# A minibinder against 4-carboxymuconolactone decarboxylase

Target sequence: MTDRYARGSRQLAELGGSVVHDALDTFHDVAPDLKRLIVEFAYGDMYTRPALSPEQRQLATIATLTAIGGCEPQLEIHVELGLNVGLAPGEIVETVMHAASYVGFPRVLNAMGVVRKVFAERGVLPGVGGAVGGAGVVAGPGVVPGPRAGVG

Starting binder sequence: GEEEVKEAARGLRQGGNEKLEDAYERLKSGELSGEEYLAALDSLQAEFDASEREFAASVLRSSGSTQASEELLARLRAFFASRKQSEINQGARQ

Here is the predicted structure of the unmutated complex.
């Protein structure tokens, strides 16, 4: 185990990053050093740089993965890490919303689906059942017909 | 000031994350049974509750604001409850 790996592992522990280890372990049979390279470079070398806080790094990562598109499994992990470093759910939503001006609605909708899934699993959905009046799908999406969501 | 409070809150979250991750790794390795893991999470919650109250009291002493202290405590408790539930869910998959 290298000094870079030890440093990256400590960063992941501070981030609540067992989800990263678990995800990367699934590739051990085909790419045994992929996890090591990611832990060393992303978490050991980049996350230890002092100019950005852990919170700022997760916001930057969430925005980047939203913009690339097709990175939903990685986005899911980084939404979880965002919550783990103390980002408010609203800050994560606004980061994805902000991308709409630059990447368009399909990428934002895909990213927002991931955000919603993670928030539901964490119990941090804002409790909007019935409160917003007109959405119609929050309290029981399969029960009440509503307007077509997400299409402006 | 506010920067010291933000930094201290970050430290509490980081320390809490480390302890939760350690408990999960001990479950994965077989050192803890599922029942022992859930008991460890409950014990960590008690530690977090104590640390959160101590930190909120410190904020009250330095700021004089009961409202700021209560809001901070509520946010920290919500954070650790969400983290604990995530670890319970993840452990149930083991």
């Amino acid at each position: 185990m290298t000094d870079r790996y030890a440093r990256g592992s400590r960063q992941l522990a501070e981030l609540g990053g067992s989800v990263v280890h678990d995800a990367l372990d699934t590739f051990h049979d085909v790419a045994p050093d992929l996890k090591r390279l990611i832990v060393e470079f992303a978490y050991g070398d980049m996350y230890t740089r002092p100019a950005l806080s852990p919170e700022q790094r997760q916001l930057a990562t969430i925005a980047t993965l939203t913009a690339i598109g097709g990175c939903e499994p990685q986005l899911e992990i980084h939404v979880e890490l965002g919550l783990n470093v103390g980002l408010a759910p609203g800050e994560i939503v606004e980061t994805v919303m902000h991308a709409a001006s630059y990447v368009g609605f399909p990428r934002v909708l895909n990213a927002m689906g991931v955000v919603r899934k993670v928030f539901a699993e964490r119990g941090v959905l804002p409790g909007v059942g019935g409160a917003v009046g007109g959405a119609g799908v929050v309290a029981g999406p399969g029960v009440v017909p509503g307007p077509r969501a997400g299409v402006g | 000031g506010e920067e010291e409070v933000k930094e201290a809150a970050r430290g509490l979250r980081q320390g809490g994350n480390e302890k939760l991750e350690d408990a999960y790794e001990r479950l994965k390795s077989g050192e803890l049974s599922g029942e022992e893991y859930l008991a460890a999470l409950d014990s960590l919650q008690a530690e977090f509750d104590a640390s959160e109250r101590e930190f909120a009291a410190s904020v009250l002493r330095s700021s004089g604001s009961t409202q700021a202290s209560e809001e901070l405590l509520a946010r920290l408790r919500a954070f650790f409850a969400s983290r604990k539930q995530s670890e319970i869910n993840q452990g149930a998959r083991q």

The target was 4-carboxymuconolactone decarboxylase from the Terrabacteria group, and the binder was a helical protein of 94 residues. The mostly helical site drew on four parts of the target: Ala13 to Asp25, Ser53 to Glu55, Glu80 to Gly86, and a patch around Arg122. Binder helix 1 ran past the target's acidic Glu55, Glu14 and Asp22, while helix 3 lay against its Asn84 and Arg122.

All structures and effects on binding here were computed, and none was measured in an assay. Each candidate carried one substitution and was compared with the current lead, initially the starting design.

## Helices 1 and 3 at target Asn84 to Gly86

Arg13→Gln, in binder helix 1, was predicted to destabilize the complex. The arginine had formed a salt bridge with target Glu55, hydrogen-bonded to the backbone of Val85 and rested against Gly86. Glutamine, shorter and uncharged, only grazed Val85 and Gly86, which suggested that the position needed reach and a positive charge.

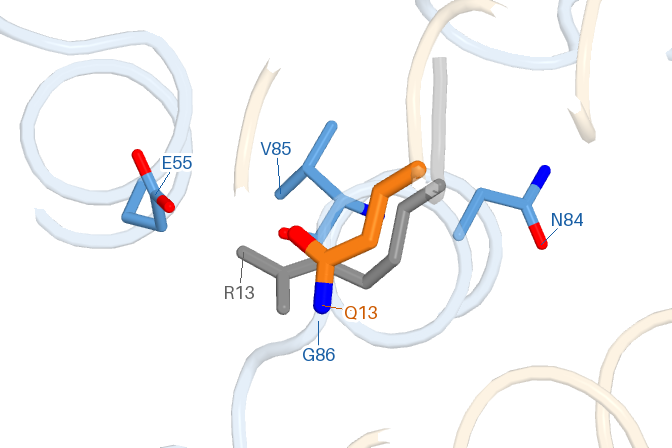
Arg13→Gln, with the old side chain in gray, the new one in orange and target Glu55, Asn84, Val85 and Gly86 in blue. Each close-up shows one of several predicted models, with close polar atoms joined by dashes; the description keeps to bonds found in a majority of the models.

In helix 3, Phe79→Met brought a large predicted destabilization. Phenylalanine had covered target Asn84 and Gly86, whereas methionine met only Asn84. The binder shifted, separating its Arg13 from target Gly86 and its Gln90 from target Asp22, and new salt bridges to target Glu91 and Arg148 did not compensate. A flexible chain probably seated helix 3 less well than a flat, rigid ring.

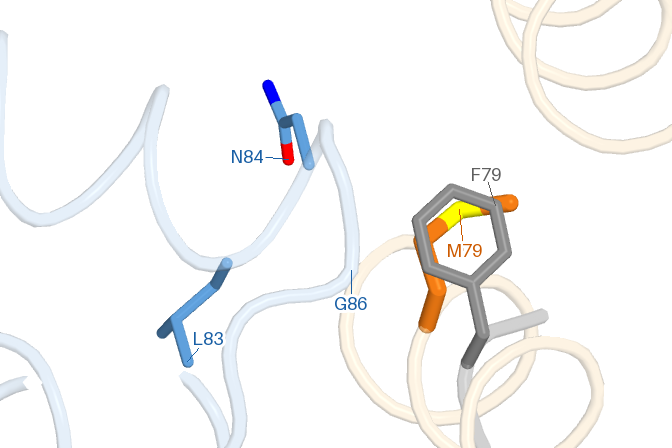
Phe79→Met near target Leu83, Asn84 and Gly86, with the old binder superimposed on the new pose.

Arg83→Thr, one turn further along helix 3, was predicted to destabilize the complex severely. Arginine had lain against target Asn84, despite the like charge of target Arg122 nearby. With threonine, the binder could not be placed reliably. This short, β-branched residue may have been unable to span the gap to Asn84.

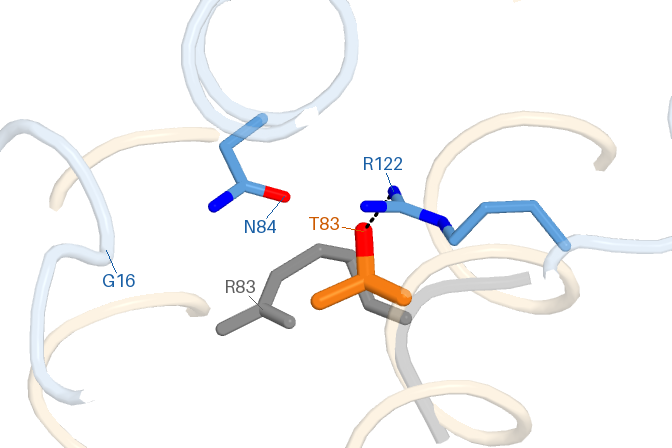
Arg83→Thr, shown with target Gly16, Asn84 and Arg122.

The Arg83→His candidate also gave a far less stable complex in the prediction. Its binding arrangement was too uncertain for contacts to be assigned. Histidine offered more bulk than threonine, but its compact ring was apparently no replacement for arginine's long chain.

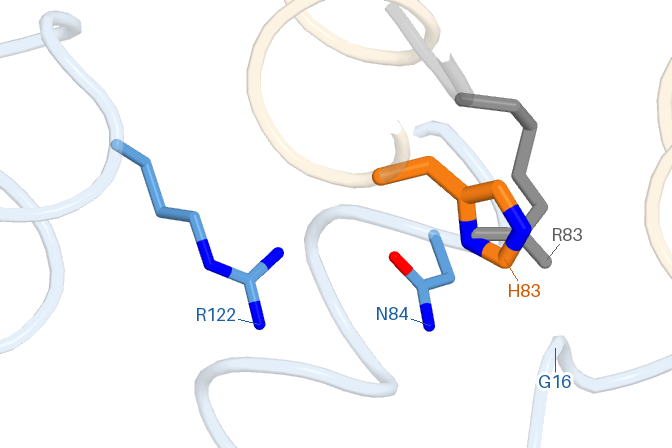
Arg83→His, shown with target Gly16, Asn84 and Arg122.

For Asn17→Thr, in helix 1, the prediction was a strong destabilization. Asparagine had hydrogen-bonded to the backbone of both target Glu14 and Asn84 while nestling against Glu14, Leu15 and Gly16, thereby linking two parts of the site. No dependable placement emerged for the candidate. Threonine's hydroxyl probably could not reproduce the bridge made by the amide.

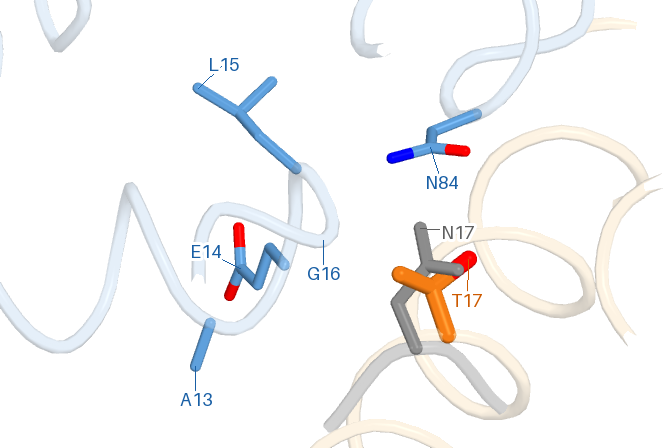
Asn17→Thr among target Ala13, Glu14, Leu15, Gly16 and Asn84.

## Helix 1 along target Ala13 to Asp22

Tyr24→Gln left the predicted stability about the same. Tyrosine had leaned on target Ser18 and Asp22 and hydrogen-bonded to Asp22, while glutamine bonded to Ser18 instead. Elsewhere, binder Gln90 lost its bond to target Asp22, but binder Arg93 paired with target Glu121 and binder Arg75 touched target Ala88. These changes may have balanced out, and the substitution was not kept.

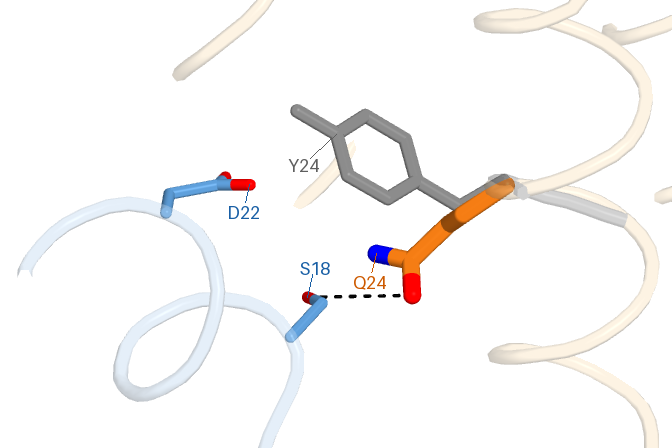
Tyr24→Gln beside target Ser18 and Asp22.

Gln14→Tyr was predicted neither to stabilize nor to destabilize the complex appreciably. Glutamine had touched only target Glu14. Tyrosine kept that contact, reached target Pro54 and Val85, and hydrogen-bonded to Glu55, but binder Arg10 came away from Pro54. The ring may partly have taken over surface that the binder already used. The starting design remained the current lead.

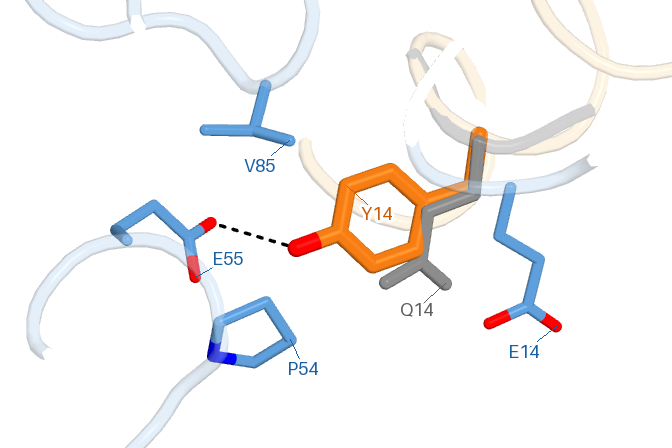
Gln14→Tyr with target Glu14, Pro54, Glu55 and Val85.

Glu18→Val was predicted to stabilize the complex greatly. The binder's glutamate had sat against target Ala13 and Glu14, bringing two negative charges close together. Valine touched the same residues without a charge, so relief of repulsion was the likely benefit, although the hydrogen bond from binder Gln90 to target Asp22 disappeared. This candidate became the current lead, and Val18 was carried forward.

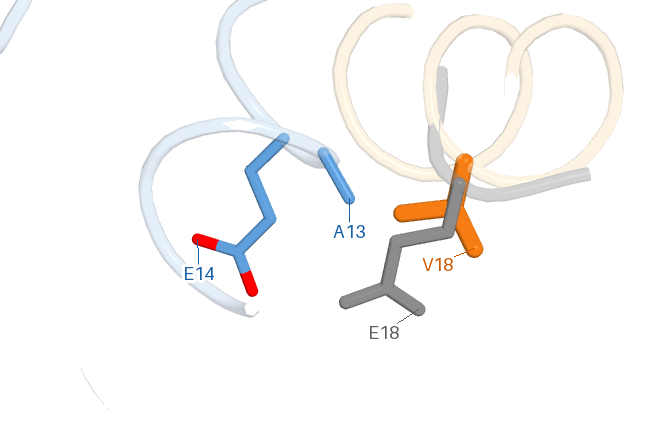
Glu18→Val against target Ala13 and Glu14.

## Side chains facing target Asn84 and Glu55

Made on the Val18 design, Arg83→Ala caused a large predicted destabilization. Where arginine had met target Asn84, alanine made no lasting contact. The binder moved, and its Glu21, over in helix 1, lost its contact with target Gly16 and its hydrogen bonds to Ser18. Position 83 therefore seemed to help orient the whole binder.

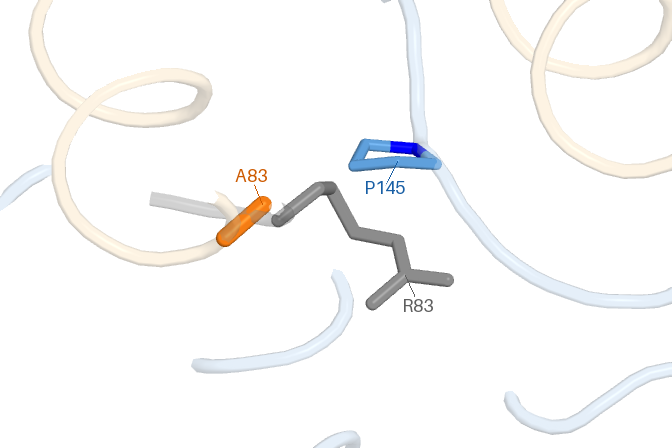
Arg83→Ala with target Pro145, the old binder overlaid on the new pose.

Arg10→Asn, in helix 1, was predicted to destabilize the complex substantially. Arginine had stretched across target Pro54 and Glu55 and formed a salt bridge with the latter. Asparagine scarcely reached Glu55, and the binder changed position. As at position 13, a short neutral amide appeared to be a poor partner for this carboxylate.

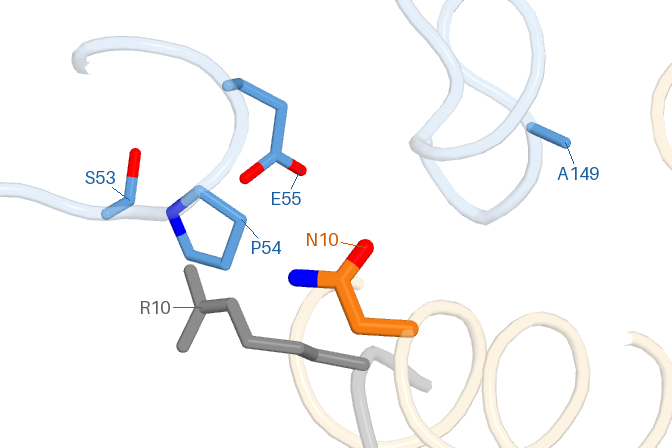
Arg10→Asn near target Ser53, Pro54, Glu55 and Ala149.

With Asn17→Tyr, the modelled complex was far less stable than that of the current lead. There was no trustworthy arrangement from which to read new contacts. A large aromatic ring probably could not fit where asparagine had approached the target backbone at Glu14 and Asn84.

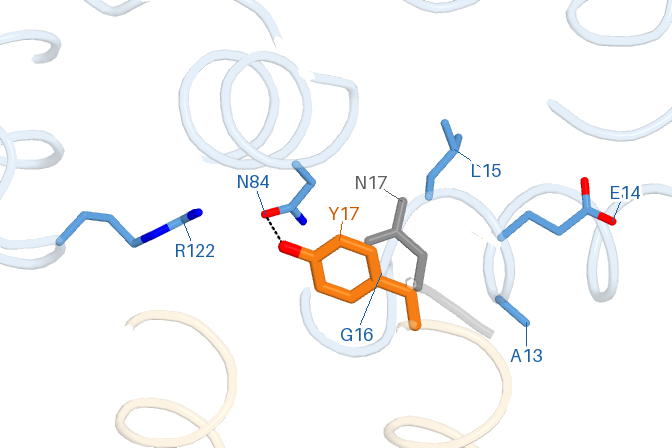
Asn17→Tyr with target Ala13 to Gly16, Asn84 and Arg122.

Asn17→Leu was likewise predicted to be strongly destabilizing. Leucine touched target Leu15, Gly16 and Asn84, but its side chain could not make asparagine's hydrogen bonds. The binder slid, its Arg83 moving from target Asn84 to Arg122 and its Gln90 losing a bond to target Ser18. Because leucine resembles asparagine in shape, the result pointed to the amide's chemistry as the feature that mattered.

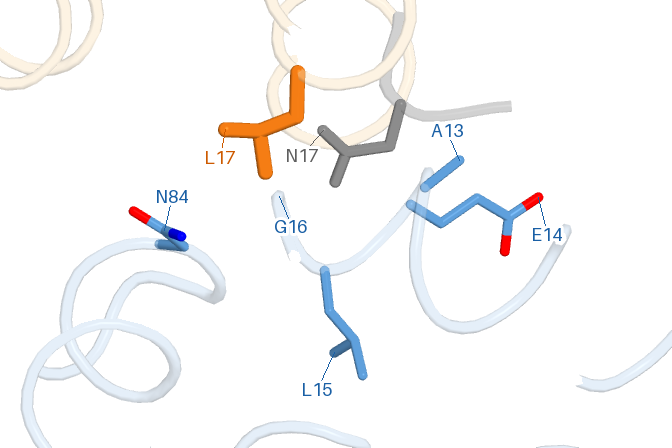
Asn17→Leu among target Ala13, Glu14, Leu15, Gly16 and Asn84.

The prediction for Arg83→Gln was a large loss of stability. Glutamine kept the contact with target Asn84, hydrogen-bonded to Asn84 and Arg122, and removed the like-charge pairing, although the binder shifted. These contacts looked favorable and did not explain the outcome. Unlike at position 18, removing an apparent repulsion did not help.

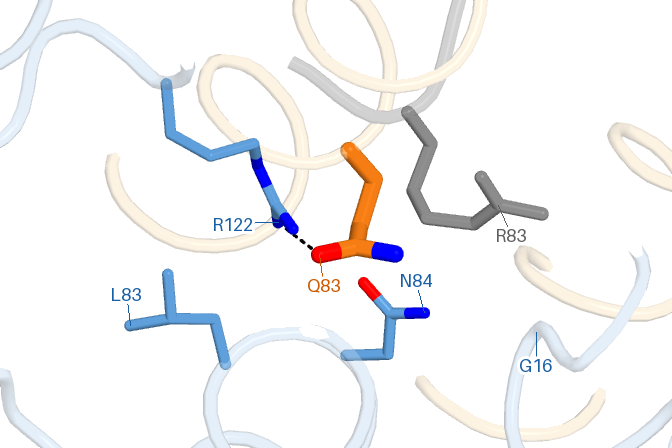
Arg83→Gln with target Gly16, Leu83, Asn84 and Arg122.

Phe79→Trp was predicted to stabilize the complex. In the current lead, phenylalanine had touched only target Asn84. Tryptophan preserved that contact and added hydrogen bonding to the backbone of Leu83 and Asn84, while binder Gln85 settled against target Arg122. The indole plausibly supplied both the flat surface that methionine lacked and an NH donor that phenylalanine lacked. The candidate, carrying Val18 and Trp79, became the current lead.

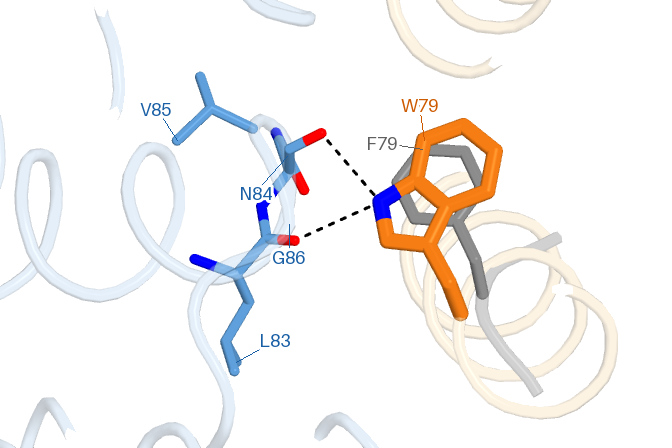
Phe79→Trp beside target Leu83, Asn84, Val85 and Gly86.

Asn17→His sharply destabilized the predicted complex. Histidine still lay against target Glu14, Leu15 and Gly16 and bonded to the backbone of Asn84, but the bond to the Glu14 backbone was gone. Binder Val18 also lost its packing against target Glu14, as did binder Trp79 against Asn84. Keeping only one end of asparagine's bridge, with a bulkier group, was apparently not enough.

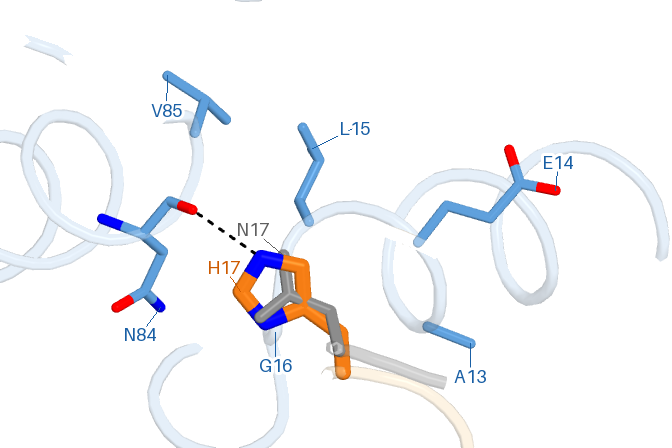
Asn17→His with target Ala13 to Gly16, Asn84 and Val85.

## Helix 2

Ser51→Arg made essentially no difference to predicted stability. Neither side chain was in regular contact with the target, which probably accounted for this. Packing of binder Trp79 against target Asn84 and of binder Gln85 against target Arg122 dropped away without evident cost. The substitution was not carried forward.

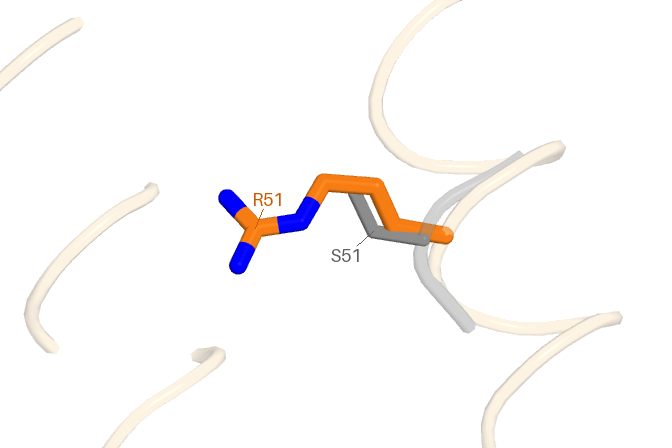
Ser51→Arg, with no target residue near enough to be drawn.

## The interface as a whole

The best design overall was Glu18→Val + Phe79→Trp. Its interface was modelled with confidence, and its complex was predicted to be far more stable than that of the starting design.

Final binder sequence: GEEEVKEAARGLRQGGNVKLEDAYERLKSGELSGEEYLAALDSLQAEFDASEREFAASVLRSSGSTQASEELLARLRAWFASRKQSEINQGARQ

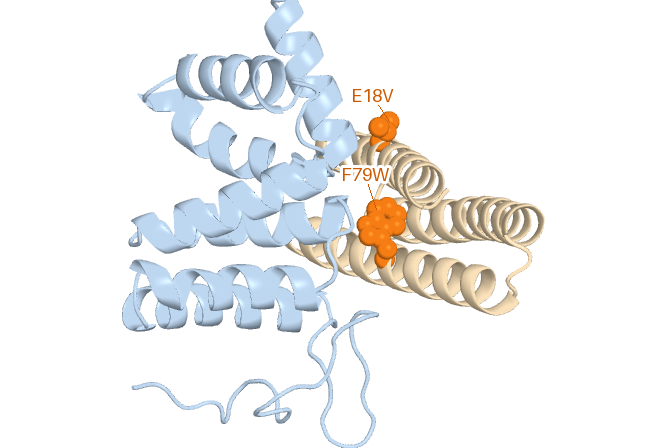
The whole final complex, with the target in pale blue, the binder in pale orange and the side chains from Glu18→Val + Phe79→Trp as orange spheres.

On binder helix 1, the predictions favored arginines at positions 10 and 13 to pair with target Glu55, asparagine at 17 to bridge the target backbone at Glu14 and Asn84, and a small nonpolar valine at 18. On helix 3, they favored an aromatic ring at 79, preferably tryptophan with its hydrogen-bond donor, and arginine at 83 against target Asn84. Binder positions 14, 24 and 51 each tolerated the one alternative tried.

The predictions disfavored a negative charge at binder position 18, shorter neutral amides at 10 and 13, methionine at 79, and every replacement tried for Asn17 or Arg83, even one that added hydrogen bonds.